Antibody Fv design against an archaeal TfoX N-terminal domain-containing protein

Target sequence: MKWYNEELTSKLRESLEKEIIGWYKVTSKKMLGCPCYLANGKMFAGLITKAVVITKLTEFEIIEIKKLHETKPFNVGGKTLKKWGCLPLDPIDLKSILPLIVKSYERALNKK

Starting Fv, numbered sequentially along each chain: VH: EVQLQQSGAELVRPGALVKLSCKASGFTFTEYSMHWVKQRPEQGLELIGWIDPDYGNTIYDPKFQDKASITADTSSNTAYLQLSSLTSEDTAVYYCARPTITALDYWGQGTTLTVSS VL: DIKMTQSPSSMSASLGESVTITCKASRDLYNYLSWYQQKPWKSPKTLIYYASRLFDGVPSRFSGSGSGQDYSLTISSLESDDTATYYCLQSPRSLLTFGSGTKLELK

Predicted structure:
């Protein structure tokens, strides 16, 4: 199963990395072929084809995000990850979700 | 239904330490962060910081970094604000508030702290 | 750091008038802005979230508008109960910043 197509997603990835790669203690790696971004060694965001994945949210925040932005469920091993936000978006719209990415980053950065 | 019940008014001397509480009910405590907001007499609102009980992290506005300590007890659904080395500048009403992504949607009733020599 | 400029700092208006309070941010807030009403000796009450959405139980004579860096709260058909201080709040950053407040008095 291919989760990430670089050709279709490169502009989104470039926009995201332009914003976040220089943040304090941020590193990147690939997991299952997908770019993943870690703060202090803990994942806070990632990419799948044409979508940003945000990994340090609460179930309530996911419910609120659905009211404000297009989302789709994120399933791993047949289980929906209720605290992960999967947001399809065009690169030009990245900054509209940057506040969500910042919140996830700060939770990852400060998690012991 | 959603309620944030704060501890009672405090009258303390300079240099003392105080711990204010905010007990939550009507929602799942660990699914929301808890913010603390300061309001000095006849002045605006300013963020002190917040705690995320689920992730166990705290964030402070830099000007409160050496003044405030925010903790939470998930077994009692209570957040705490501890203020140290009190001065007259700390005389204020202190609010706890529950955030959404876009707002602070529910506020406690406020706790008045008076620091008087 | 996001700077919030709220204006005016105070105003007087008559019953039944319409008033507008503005907040200008130093950068795009992406509609992550909310409005609050605070009466003397009371905690703030949420009026508007996500720039324009009414919080539950808030009368429709309150409305929010704006985008980008410029946001407004409009109160139509002012009532005596609207005497209060109004604040905006930006929330795209985890360190939230309040506007300085607008004190509204009815003549």
């Amino acid at each position: 199963m291919k989760w990430y197509n670089e050709e279709l997603t490169s502009k989104l990835r470039e926009s995201l990395e332009k914003e976040i790669i220089g943040w304090y203690k941020v590193t990147s790696k690939k997991m299952l072929g997908c770019p993943c971004y870690l703060a202090n060694g803990k994942m806070f965001a990632g990419l799948i084809t044409k979508a940003v994945v945000i990994t340090k949210l609460t179930e309530f925040e996911i419910i609120e995000i659905k009211k404000l932005h297009e989302t789709k469920p994120f399933n791993v091993g047949g289980k929906t990850l209720k605290k992960w936000g999967c947001l399809p978006l065009d690169p030009i719209d990245l900054k509209s979700i940057l506040p969500l990415i910042v919140k996830s980053y700060e939770r990852a950065l400060n998690k012991k | 239904e959603v309620q944030l019940q704060q501890s009672g008014a405090e009258l303390v001397r300079p240099g003392a330490l105080v711990k204010l509480s905010c007990k939550a009910s009507g929602f799942t405590f660990t699914e929301y962060s808890m913010h603390w907001v300061k309001q000095r007499p006849e002045q605006g609102l300013e963020l002190i910081g917040w705690i995320d009980p689920d992730y166990g992290n705290t964030i402070y506005d830099p000007k409160f970094q050496d003044k405030a300590s925010i903790t939470a007890d998930t077994s009692s659904n209570t957040a705490y604000l501890q203020l140290s080395s009190l001065t007259s500048e700390d005389t204020a009403v202190y609010y706890c508030a529950r955030p959404t992504i876009t707002a602070l949607d529910y506020w406690g009733q406020g706790t008045t702290l008076t620091v008087s020599s | 750091d996001i700077k919030m400029t709220q204006s005016p700092s105070s105003m007087s208006a008559s019953l039944g008038e319409s008033v507008t309070i503005t907040c200008k941010a130093s950068r795009d807030l992406y509609n992550y802005l909310s409005w609050y009403q605070q009466k003397p000796w009371k905690s703030p009450k949420t009026l508007i979230y996500y720039a324009s959405r009414l919080f539950d139980g808030v009368p429709s004579r309150f409305s929010g508008s704006g985008s980008g860096q410029d946001y407004s709260l409009t109160i139509s058909s002012l009532e005596s109960d609207d005497t209060a201080t109004y604040y905006c709040l930006q929330s795209p950053r985890s360190l939230l910043t309040f506007g300085s407040g607008t004190k509204l008095e009815l003549k």

All structures and outcomes described here are computed predictions rather than laboratory measurements.

(1) Heavy P99->K, in CDR-H3, gives a better predicted binder. The proline makes no consistent contact with the target, and the lysine only brings a like charge near target K103, so the contacts do not explain the gain. Releasing the backbone from the proline ring may let the loop settle differently. The replacement enters the parent sequence, from which subsequent rounds are made and against which they are compared.

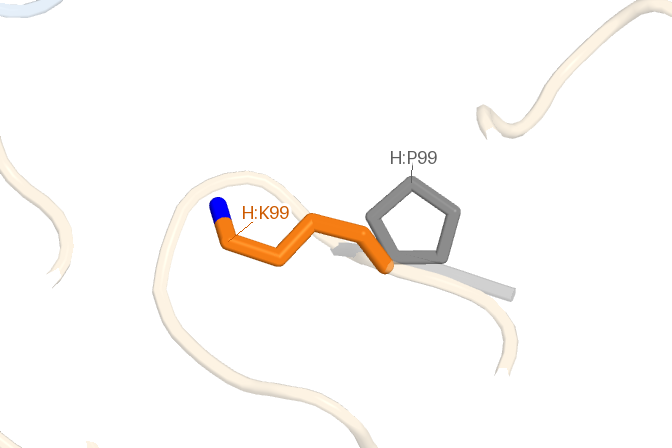
Heavy P99->K, with the old side chain in gray and the new one in orange; target residues, blue in these close-ups, are too distant to appear here. The close-ups each come from a single predicted structure, whose polar contacts are dashed; the text counts only contacts that most of the models share.

(2) Heavy T100->Q, also in CDR-H3, is expected to reduce affinity sharply. The threonine rests against target E64 and hydrogen-bonds to it, whereas with glutamine the complex cannot be modelled reliably. Glutamine can also donate hydrogen bonds, but its greater length may be hard to accommodate.

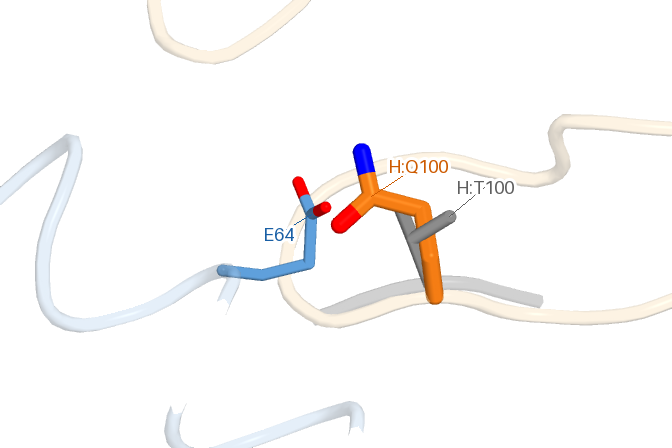
Heavy T100->Q beside target E64.

(3) Heavy T100->N yields a poorer predicted binder. Asparagine is polar and closer to threonine in size, yet the placement of the Fv again becomes uncertain. The fit against target E64 may depend on threonine's compact, branched shape, and heavy T100 stays.

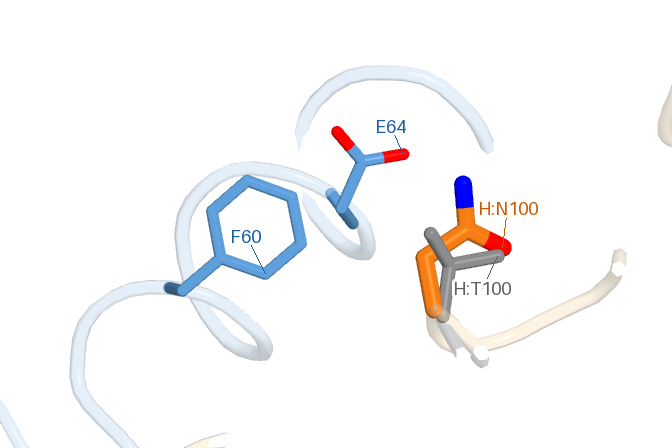
Heavy T100->N with target F60 and E64.

(4) With light S94->R, in CDR-L3, the Fv is expected to be a much weaker binder. The serine hydrogen-bonds to target E106. Although arginine could in principle form a salt bridge there, no dependable binding geometry emerges, which suggests that the site suits a short hydrogen-bond donor better than a long cation.

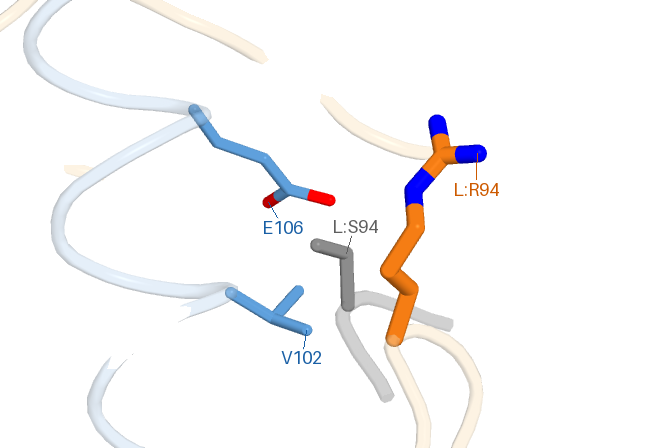
Light S94->R with target V102 and E106.

(5) Heavy Y32->W, in CDR-H1, leaves predicted affinity essentially unchanged. Both aromatic side chains lie against target F60, and in the variant heavy I101 also reaches target I65. Neither the larger ring system nor this added contact brings a clear advantage, so the parent sequence keeps its tyrosine.

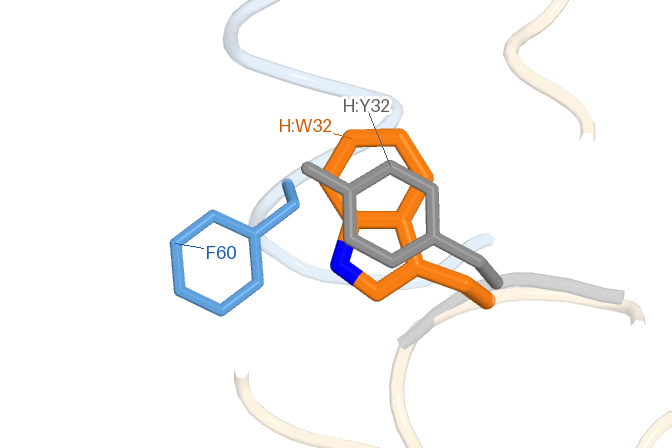
Heavy Y32->W beside target F60.

(6) Light Y50->K, in CDR-L2, makes the Fv a far poorer predicted binder. The tyrosine covers the helical target residue L68, while the lysine variant has no well-defined position on the target. A flexible, charged chain is probably a poor substitute for a broad ring against leucine.

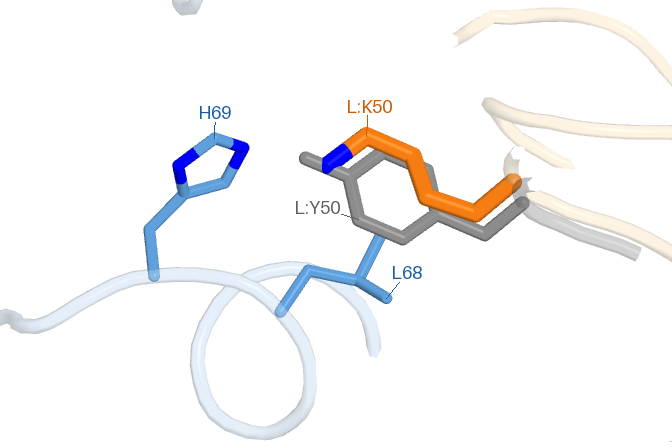
Light Y50->K with target L68 and H69.

(7) Light Y32->T, in CDR-L1, is expected to reduce affinity greatly. This tyrosine both hydrogen-bonds to target H69 and leans on target P99. Threonine retains a hydroxyl but probably lacks the reach and surface to do both, and the modelled complex becomes unreliable.

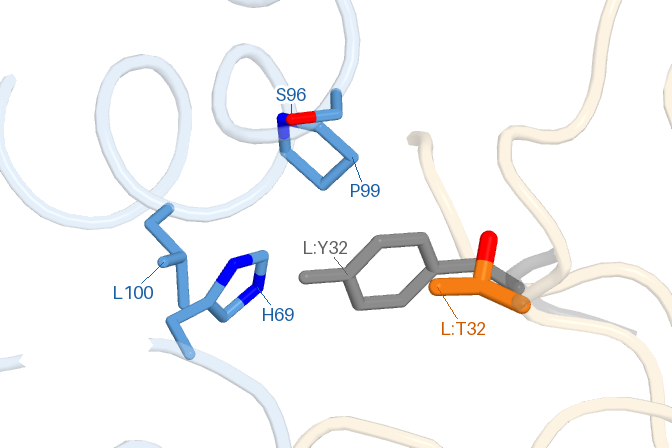
Light Y32->T among target H69, S96, P99 and L100.

(8) Heavy T100->K is expected to give a much weaker binder. Lysine offers a charge complementary to target E64, but the threonine's hydrogen bond and close fit give way to an uncertain arrangement of the partners. As with glutamine and asparagine, size and shape seem to matter more than the potential for a polar interaction.

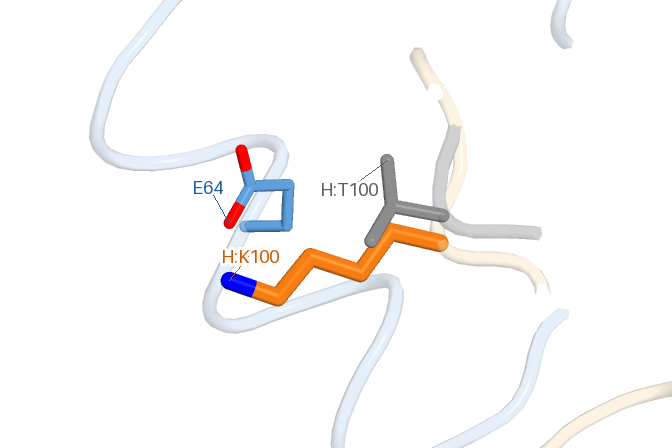
Heavy T100->K beside target E64.

(9) Heavy Y55->E, in CDR-H2, produces a far poorer predicted binder. The tyrosine lies against target K56 and R107, and glutamate, despite opposing their charge, supports no credible model of the complex. These basic residues have long aliphatic stems, and a flat ring laid along them may be worth more than another carboxylate.

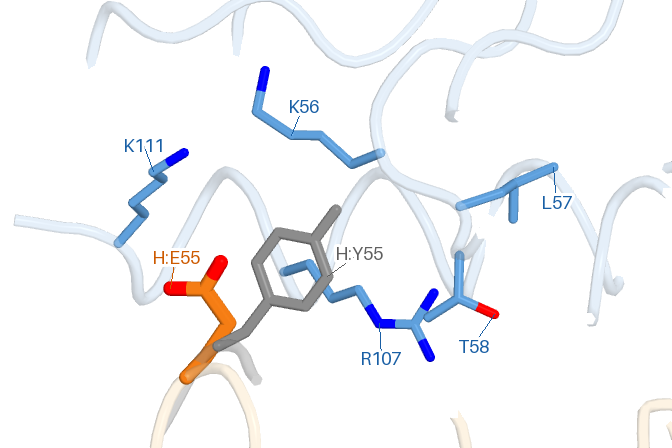
Heavy Y55->E with target K56, L57, T58, R107 and K111.

(10) After light Y30->D, in CDR-L1, affinity is expected to fall steeply. The tyrosine sits against target K95 and S96, whereas the aspartate variant cannot be placed with confidence. The nearby lysine apparently does not compensate for the loss of aromatic surface.

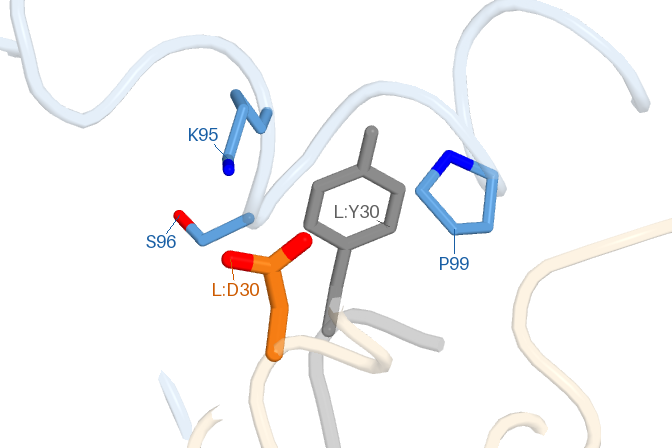
Light Y30->D with target K95, S96 and P99.

(11) Heavy Y55->W is expected to be a weaker binder than the parent sequence. Tryptophan preserves aromatic character, yet the tyrosine's fit against target K56 and R107 is exchanged for a doubtful docking geometry. The penalty is smaller than for glutamate, consistent with a site that prefers a ring but is particular about its size or its hydroxyl.

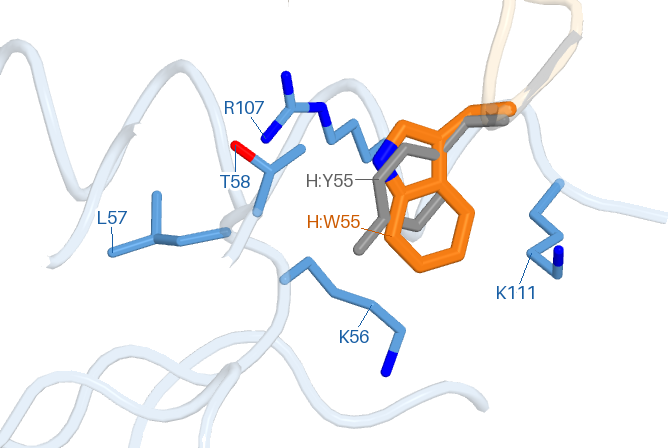
Heavy Y55->W with target K56, L57, T58, R107 and K111.

(12) Light Y30->F gives a comparable predicted binder. Phenylalanine meets target K95 and S96 just as tyrosine does. Taken with the aspartate result, this suggests that the ring does the work and the hydroxyl is dispensable. The replacement is not carried forward.

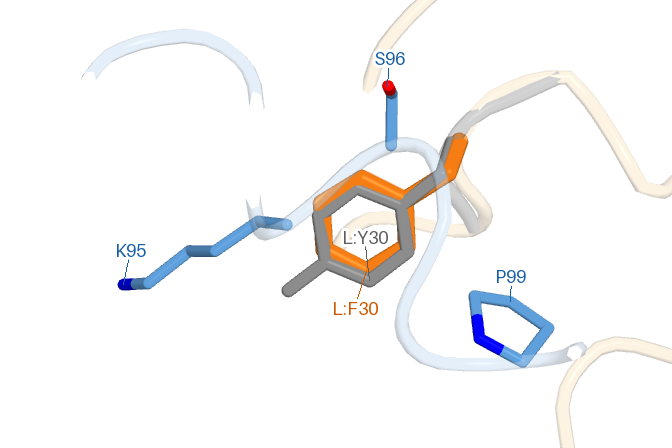
Light Y30->F with target K95, S96 and P99.

(13) Light Y50->D is expected to reduce affinity severely. The ring that covers target L68 is removed, and the binding mode is again unresolved. Since lysine and aspartate both fare badly, the likely cause is the loss of a nonpolar partner for the leucine, whichever charge takes its place.

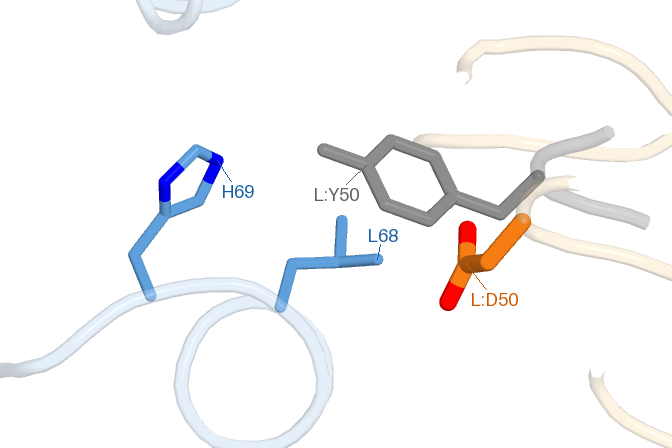
Light Y50->D with target L68 and H69.

(14) Heavy N57->V, in CDR-H2, is expected to enhance affinity. Asparagine and valine both rest against target N110, so no new contact accounts for the difference. One possibility is that valine fills the space without the cost of stripping water from an amide. Heavy V57 joins heavy K99 in the parent sequence.

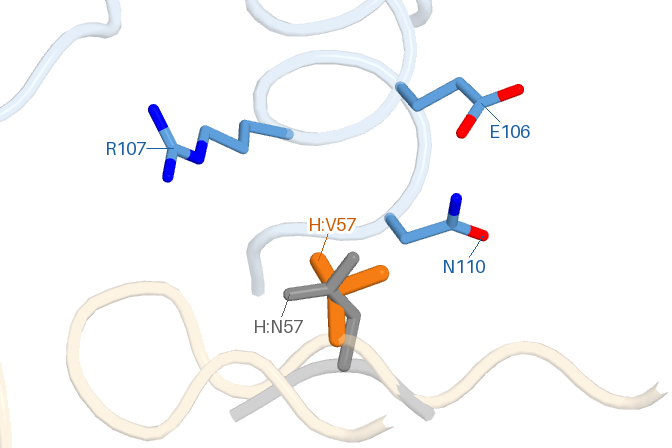
Heavy N57->V with target E106, R107 and N110.

(15) Heavy T100->H results in a far poorer predicted binder. In the current parent sequence the threonine only grazes target E64 and K103, yet histidine still leaves the complex poorly defined. This fits the earlier replacements here and suggests that threonine matters for its compactness or its influence on loop shape, beyond any hydrogen bond.

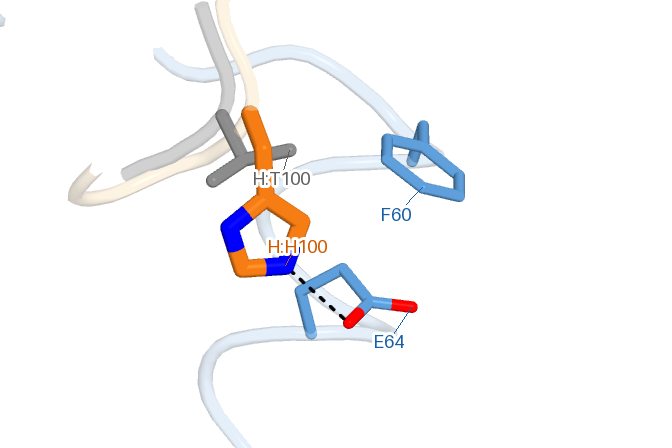
Heavy T100->H with target F60 and E64.

(16) Light P92->F, in CDR-L3, is expected to make the Fv a much stronger binder. The proline touches target P99, while phenylalanine keeps that contact and extends to target L98. Elsewhere, heavy I59 comes to rest against target E106. The gain plausibly comes from covering more of a hydrophobic patch on the helix, perhaps with a small shift in how the Fv sits. The parent sequence takes up this replacement.

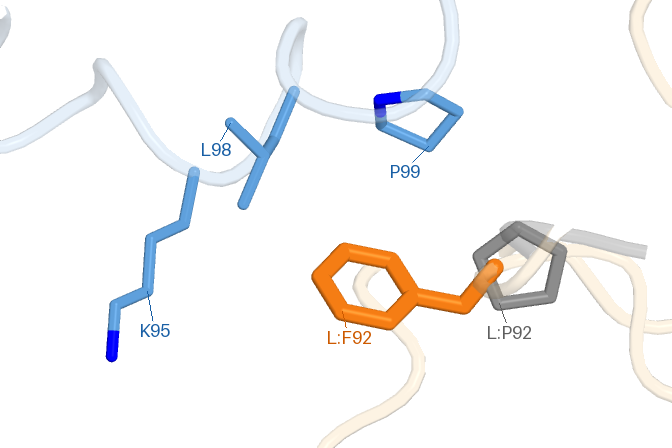
Light P92->F with target K95, L98 and P99.

(17) Heavy Y32->F has no appreciable effect on predicted affinity. Phenylalanine lies against target F60, as tyrosine and tryptophan do, so this contact appears to accept any of these rings and to need no hydroxyl. The tyrosine is retained.

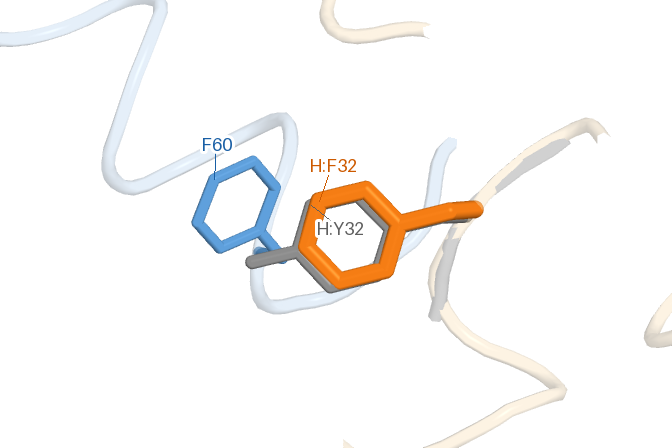
Heavy Y32->F beside target F60.

The best design overall is the one reached in round 16, combining heavy P99->K, heavy N57->V and light P92->F. It is a far better predicted binder than the starting Fv, and its interface is modelled with confidence.

Final sequence: VH: EVQLQQSGAELVRPGALVKLSCKASGFTFTEYSMHWVKQRPEQGLELIGWIDPDYGVTIYDPKFQDKASITADTSSNTAYLQLSSLTSEDTAVYYCARKTITALDYWGQGTTLTVSS VL: DIKMTQSPSSMSASLGESVTITCKASRDLYNYLSWYQQKPWKSPKTLIYYASRLFDGVPSRFSGSGSGQDYSLTISSLESDDTATYYCLQSFRSLLTFGSGTKLELK

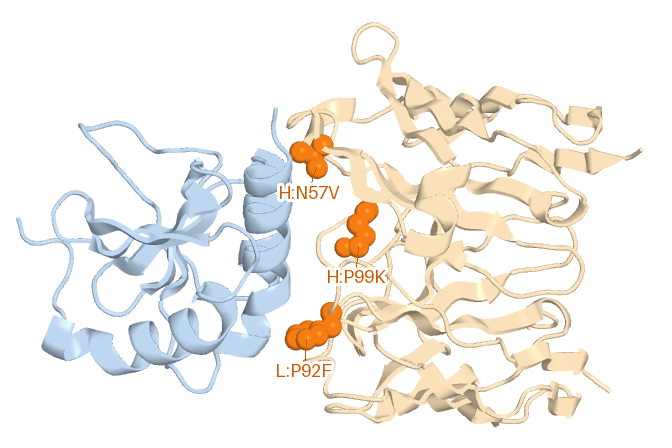
The whole final complex, with the target in pale blue, the binder in pale orange and the side chains that differ from the start as orange spheres.

Against this target, the predictions favor aromatic side chains laid over a largely helical surface. Phenylalanine at light 92 covers target L98 and P99, light Y32 spans target P99 and H69, light Y50 covers target L68, and heavy Y55 lies along target K56 and R107. Two further aromatic sites are more permissive: light 30, against target K95 and S96, takes tyrosine or phenylalanine, and heavy 32, against target F60, also takes tryptophan. Compact residues are favored between them, namely threonine at heavy 100, serine at light 94 facing target E106, and valine at heavy 57, which in the final model meets target R107, N110 and K111. Lysine is preferred to proline at heavy 99, for reasons the contacts leave open.

Other contacts persist from start to finish but are not tested by replacement. Heavy I101 nestles against target E61 and L100, heavy D52 and D54 form salt bridges with target R107 and K83 respectively, heavy E31 hydrogen-bonds to target T58, and light R53 hydrogen-bonds to the backbone of target K67.

The predictions disfavor exchanging interface rings for charged or small side chains, and enlarging heavy 55, heavy 100 or light 94. Above all, they discourage choosing a residue merely because the target carries the opposite charge nearby, since every such pairing tried here gives a much poorer predicted binder.